# Swapping side chains on a minibinder for an MFS transporter

The target is an MFS transporter from Pleomorphomonas carboxyditropha, possibly just one domain of it, and the starting design is a helical minibinder of 94 residues.

Target: MRIAIDIGGARLTATLADNPSARDFAAMLPLDLTFEDYASIEKIAYLPRKLTTEGSGPFANEAIGDLAYYAPWGNIIFYYGNYRYSNDVIRLGRFDGDIAPLLRDGRFAARITRLP

Starting design: SRIRRRLRSLKKRLERILADPKLSTDEREKKALKTAKKIIKIYKAGGKQDYSFLNSIGRAIFPMKDSDDPELRAKVKEFLKEVYALMAEAVAAQ

Backbone model:
Amino acid sequence: MRIAIDIGGARLTATLADNPSARDFAAMLPLDLTFEDYASIEKIAYLPRKLTTEGSGPFANEAIGDLAYYAPWGNIIFYYGNYRYSNDVIRLGRFDGDIAPLLRDGRFAARITRLP
Amino acid sequence: SRIRRRLRSLKKRLERILADPKLSTDEREKKALKTAKKIIKIYKAGGKQDYSFLNSIGRAIFPMKDSDDPELRAKVKEFLKEVYALMAEAVAAQ
Repeated sequence: MRIAIDIGGARLTATLADNPSARDFAAMLPLDLTFEDYASIEKIAYLPRKLTTEGSGPFANEAIGDLAYYAPWGNIIFYYGNYRYSNDVIRLGRFDGDIAPLLRDGRFAARITRLP
Repeated sequence: SRIRRRLRSLKKRLERILADPKLSTDEREKKALKTAKKIIKIYKAGGKQDYSFLNSIGRAIFPMKDSDDPELRAKVKEFLKEVYALMAEAVAAQ
């Protein structure tokens, strides 16, 4: 399944992973969320409810452009810098291409929708 | 191993402070930052890289960047800069 992330006039797309948390996230769409920076490598936004953590656990091949979820606080993460797996983080998917539109200063709004 | 046990114990203390309903916001934030600083000092003395552990400390403190107390906000921002630098170091070390 693919999703769109609309930030102002820019559209990015991402491909969701085949896992229960990613399916639960997709079921919540569309969403209007506000993002802020964390750790100079993450854009984060809080979801209106928590996702299932069924089947979650450590993952490999961490990459810039990963889309993830931090379970204790119920926020999604867009990684724009190098990272390693952390406890309670669940990878939900990955951006399909260039993530330059994420690289803006300050808080920003985004609309996330499912793509056909 | 002894350092890792101390770090786990202090992290649990940090979690209890952040969840304590009897503390005022000001008390909670000051105690949490003090505990987090102690954790990082001991972490650095241990010499082992642990991105996941560092990230957990950063996430615990991050909301305090928006504290109503401007002096605390400044201290939190400085603390988080150190944590983020250590996280970057841990990524490089694998």

Every structure here is computed, and every change in binding reflects a model's judgment of the interface, with nothing measured.

The binder meets the target with helices 3 and 4. On helix 3, Y51 rests against the target's Y83 and R84, S52 lies by its S86 and N87, and N55 hydrogen-bonds to its Y38 and S86. Binder R59 lies against the target's Y38, Y70 and W73 and forms a salt bridge with its E42. Further along, F62 covers target residues E36 to Y38, while K65 and D66 sit near the target's charged E36 and R107. From helix 4, Y84 touches the target's Y38 and A39, and V91 its N82 to R84.

Each design is compared with the parent, meaning the best design so far.

1. Q: What does F62→H + Y84→F do? A: The pair is predicted to be helpful, and this design becomes the parent. H62, smaller and more polar than phenylalanine, leaves the target's acidic E36 and D37, keeps Y38 and reaches W73. F84 sheds a hydroxyl but still meets the target's Y38 and A39. Binder N55 trades its side-chain hydrogen bond to target Y38 for closer contact with S86. The new contact with tryptophan may matter, but neither swap can be credited alone.

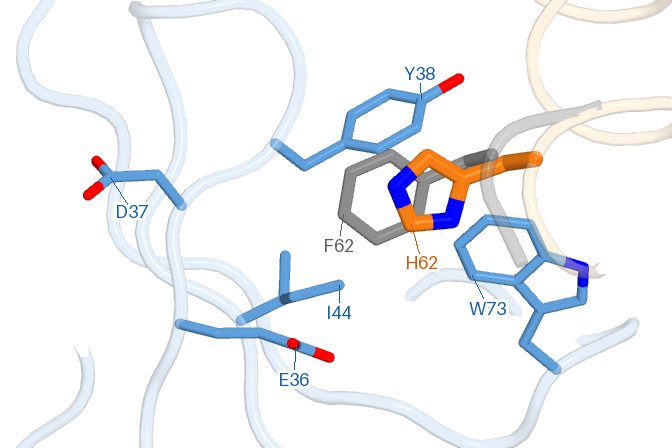
F62→H near target E36, D37, Y38 and W73, with the old side chain in gray, the new one in orange and target residues in blue. In every panel, a dashed line is a polar contact in that particular model; only those that persist from model to model count as bonds in the text.

2. Q: How does S52→P fare on helix 3? A: It ranks worse. Proline still touches the target's S86, but it has no hydrogen to donate, and serine's bond to the backbone of target N87 disappears. Binder N55 also loosens against S86. The missing bond is a likely cause.

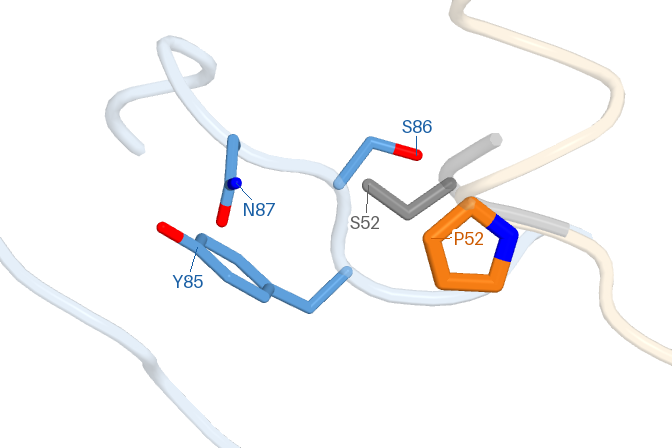
S52→P beside target Y85, S86 and N87.

3. Q: What comes of Y51→D + G58→W? A: The combination is predicted to be very damaging, and the model cannot place the binder reliably. A short acid replaces the ring that lay against the target's Y83 and R84, while a bulky tryptophan replaces a glycine that only grazed its Y38. Lost contact, crowding or both could be responsible.

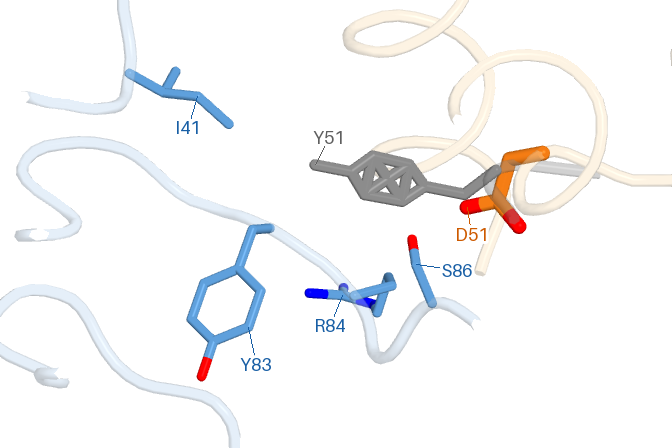
Y51→D, laid onto the parent's pose, with target I41, Y83, R84 and S86.

4. Q: And Y51→M by itself? A: This design ranks far worse. Methionine gives up the target's Y83 and R84 and just brushes S86. Binder V91 also loses its contacts with target N82 and Y83 and its backbone hydrogen bond to R84. The flat tyrosine ring seems to help seat both helices on this loop.

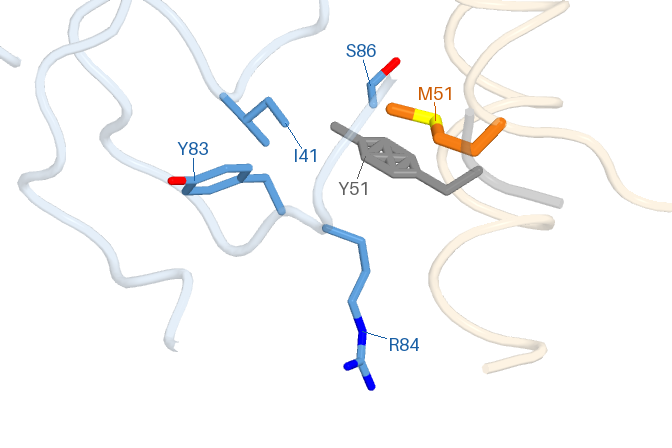
Y51→M among target I41, Y83, R84 and S86.

5. Q: What happens with V91→I on helix 4? A: The swap is predicted to be very harmful. Isoleucine keeps the target's Y83 and R84 but loses N82 and the backbone hydrogen bond to R84. On helix 3, H62 parts from target W73, although N55 regains its bond to Y38. One extra carbon may be enough to shift the binder in a tight spot.

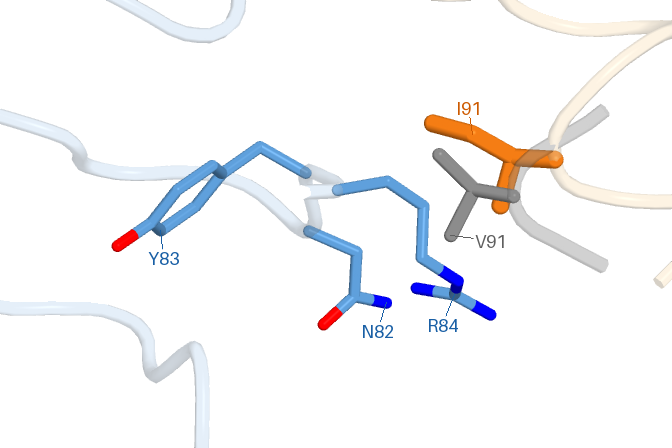
V91→I beside target N82, Y83 and R84.

6. Q: What is the effect of R59→G, in the middle of helix 3? A: The design ranks worse. Glycine makes backbone hydrogen bonds with the target's Y38 and W73, but the salt bridge to E42 goes, as does the side chain that lay against Y38, Y70 and W73. Binder N55 loses its hydrogen bond to target S86 too. Backbone bonds apparently cannot make up the difference.

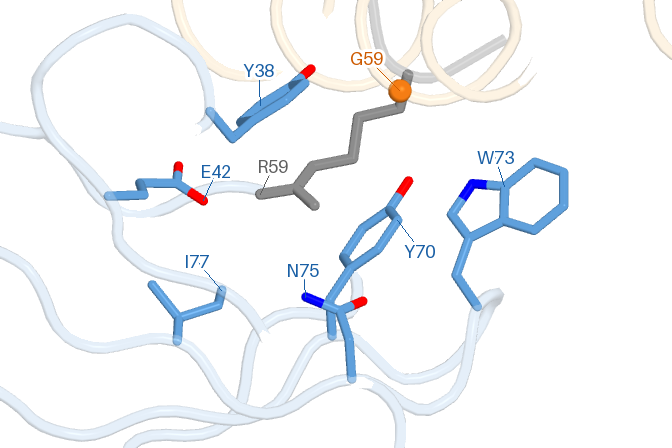
R59→G with target Y38, E42, Y70 and W73.

7. Q: How about R59→F? A: Here the swap is predicted to be severely damaging. Phenylalanine touches the same target rings, Y38, Y70 and W73, but cannot pair with E42, and binder H62 loses target W73. Arginine probably suits this site because it offers both a long, flexible chain for the rings and a positive charge for the acid.

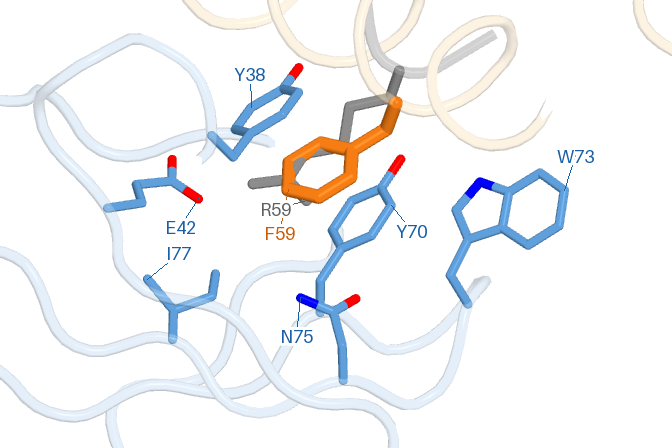
R59→F with target Y38, E42, Y70 and W73.

8. Q: Where does R59→L + F84→L land? A: It ranks far worse, with no dependable binding position. Leucine at 59 has no charge for the target's E42, and leucine at 84 removes the ring that met its Y38 and A39. The other swaps at 59 make that position a suspect, but the two effects cannot be separated.

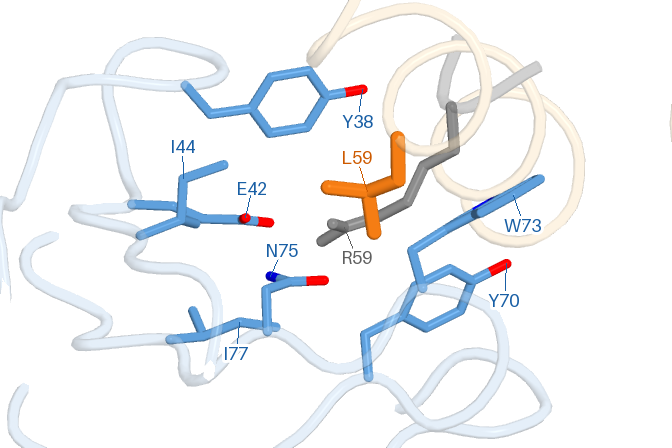
R59→L near target Y38, E42, Y70 and W73.

9. Q: What about Y51→F + V91→Y, one swap on each contacting helix? A: Together they are predicted to be very harmful. Yet F51 still lies against the target's Y83 and R84, and Y91 still touches N82 to R84, with a side-chain hydrogen bond to R84 in place of the backbone one. Binder N55 shifts toward target Y38. These modest changes do not explain so large a drop.

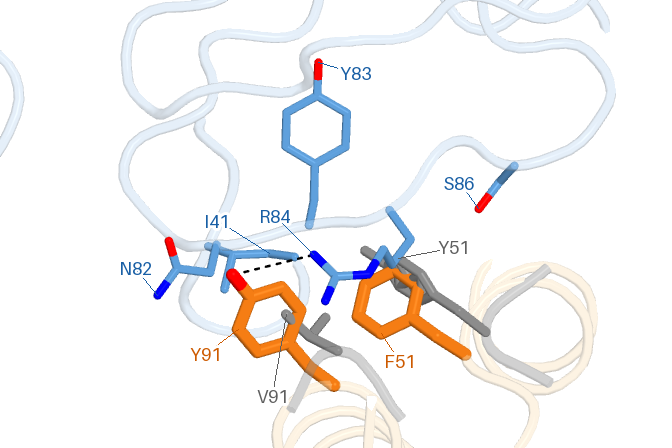
Y51→F + V91→Y around target N82, Y83, R84 and S86.

10. Q: What does N55→D do on helix 3? A: It is predicted to be advantageous, and this design is the new parent. Aspartate has nearly the shape of asparagine and keeps both the hydrogen bond and the close contact with the target's S86. A charged acceptor may strengthen that bond. It also puts a negative charge near the target's acidic E42, so the contacts alone do not account for the gain.

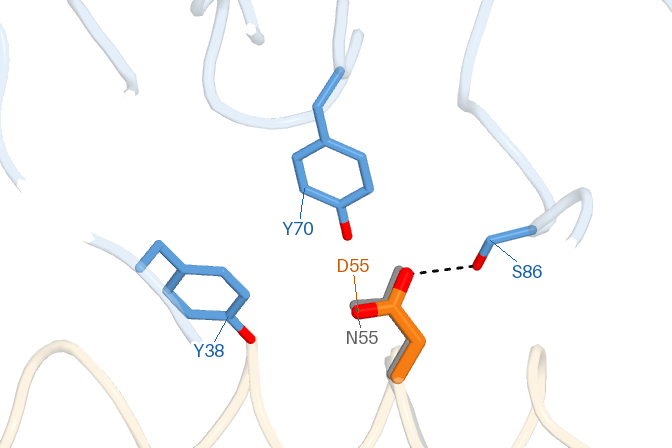
N55→D with target Y38, Y70 and S86.

11. Q: How does Y51→L + G58→F compare? A: It ranks far worse, and the predicted arrangement becomes uncertain. The parent's Y51 touches the target's Y83, R84 and S86, and leucine offers them no flat ring. Phenylalanine meanwhile adds bulk close to target Y38. As in design 3, either swap could be the cause.

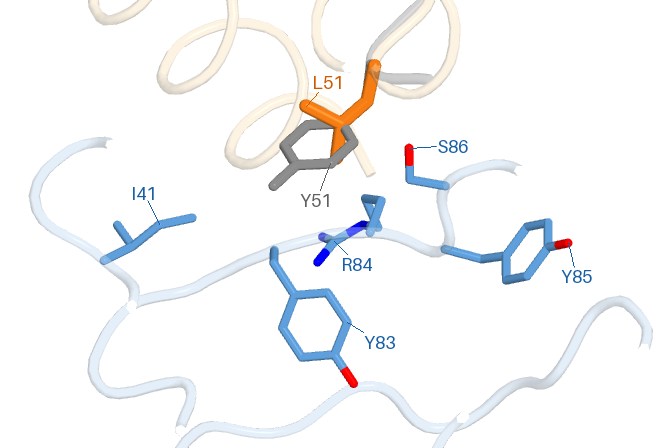
Y51→L, laid onto the parent's pose, with target Y83, R84, Y85 and S86.

12. Q: What follows from R59→E + V91→L? A: The pair is predicted to be highly damaging, and the model finds no convincing fit. Glutamate puts a negative charge where arginine paired with the target's E42, and leucine enlarges the side chain against its N82 to R84. Repulsion and crowding are both plausible.

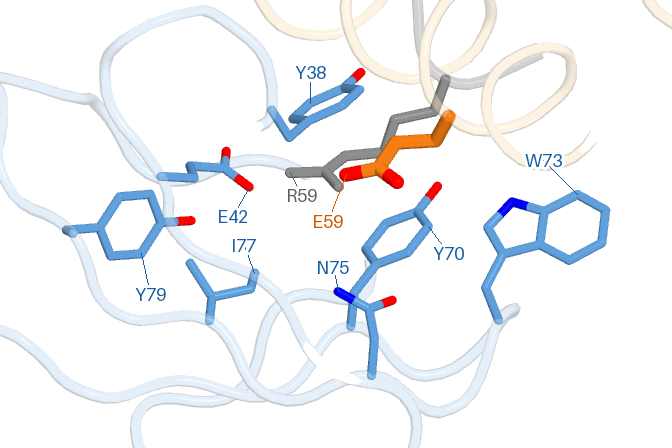
R59→E with target Y38, E42, Y70 and W73.

13. Q: What does S52→Y bring? A: This one ranks far worse. Tyrosine touches the target's S86 and N87 but loses serine's hydrogen bond to the N87 backbone, and binder D55 sits less snugly against S86. Proline gave up the same bond, which suggests that the position needs a small donor close to the loop.

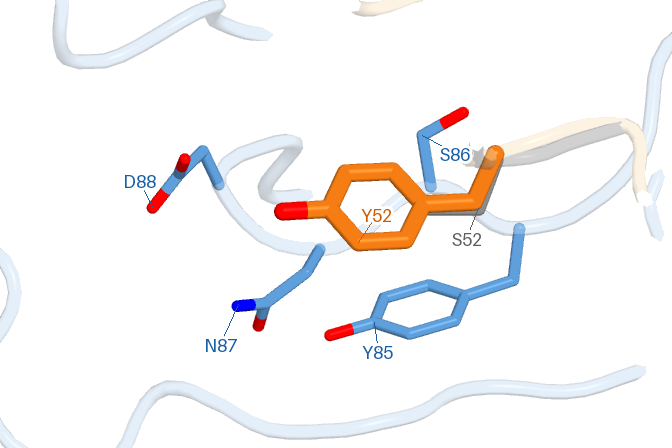
S52→Y beside target Y85, S86, N87 and D88.

14. Q: And Y51→F + R59→Q? A: These swaps are predicted to be very harmful, leaving the binder's placement in doubt. F51 keeps the ring that faced the target's Y83 and R84 but lacks the hydroxyl. Q59 is polar but cannot form a salt bridge with target E42. Phenylalanine at 51 is never tried alone, so its share is unknown.

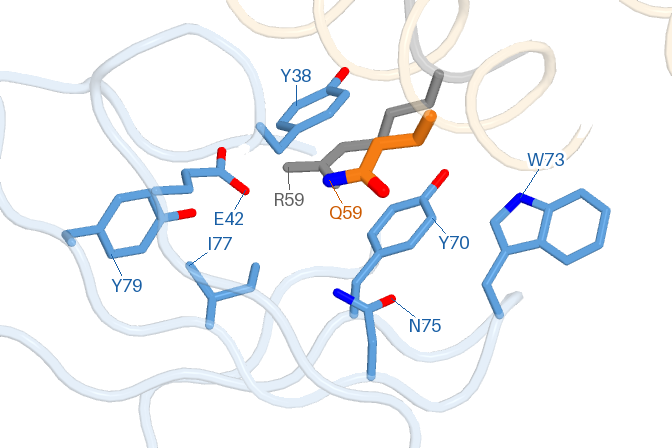
R59→Q near target Y38, E42, Y70 and W73.

15. Q: How does R59→N do alone? A: It ranks far worse, with no trustworthy model of the complex. Short and neutral, asparagine seems unable either to span the target's Y38, Y70 and W73 or to balance its E42. Why glycine cost less, in the earlier parent, is unclear from the contacts.

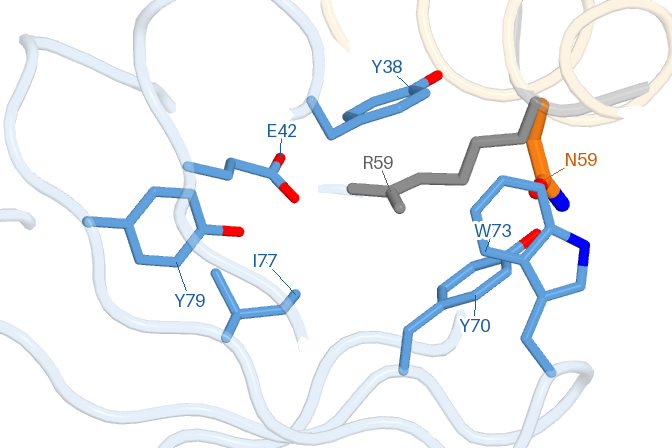
R59→N, laid onto the parent's pose, with target Y38, E42, Y70 and W73.

16. Q: What does L18→F do on helix 1? A: It is predicted to be harmless, ranking about level with the parent, which stays in place. Neither side chain makes lasting contact with the target, so the interface probably has little to gain or lose.

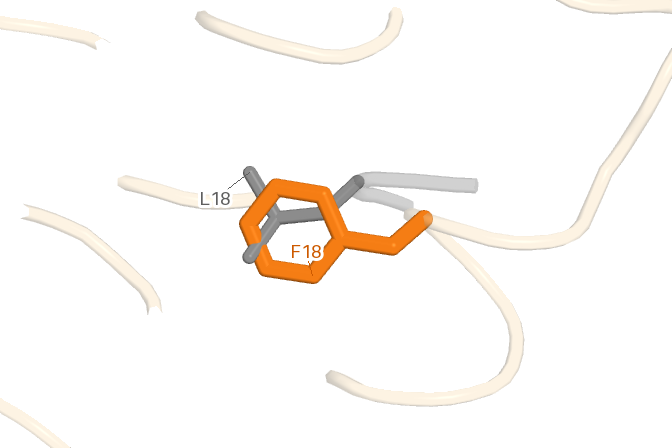
L18→F, with no target residue close enough to be drawn.

The best overall is design 10, which carries N55→D + F62→H + Y84→F. It ranks far better than the start, and its interface is predicted with confidence.

Final design: SRIRRRLRSLKKRLERILADPKLSTDEREKKALKTAKKIIKIYKAGGKQDYSFLDSIGRAIHPMKDSDDPELRAKVKEFLKEVFALMAEAVAAQ

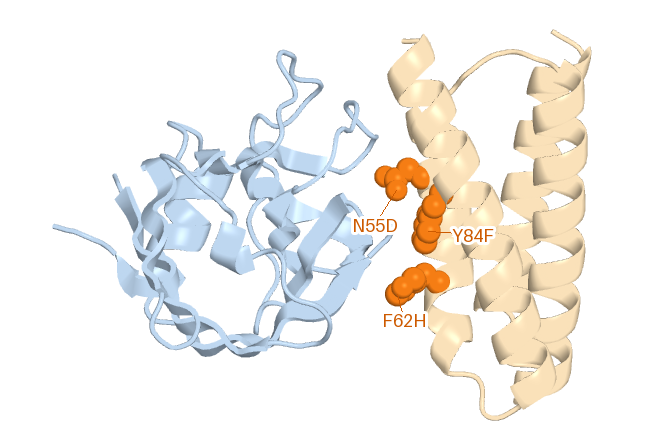
The final complex, with the target in pale blue, the binder in pale orange and the changed side chains as orange spheres.

So what does this target want? At its cluster of Y38, Y70, W73 and E42, the predictions favor arginine at binder position 59, long enough to lie along the rings and charged to meet the acid. They also favor H62 against the target's Y38 and W73 and F84 against its Y38 and A39, though only as a pair. Along the target's loop from N82 to N87, they favor a tyrosine ring at binder position 51, a compact valine at 91, and small hydrogen-bonding side chains in serine at 52 and aspartate at 55.

They argue against neutral or acidic residues at 59, losing the ring at 51, proline or bulk at 52, and anything larger than valine at 91. Glycine is the cautious choice at 58, although large rings there are only tried alongside swaps at 51.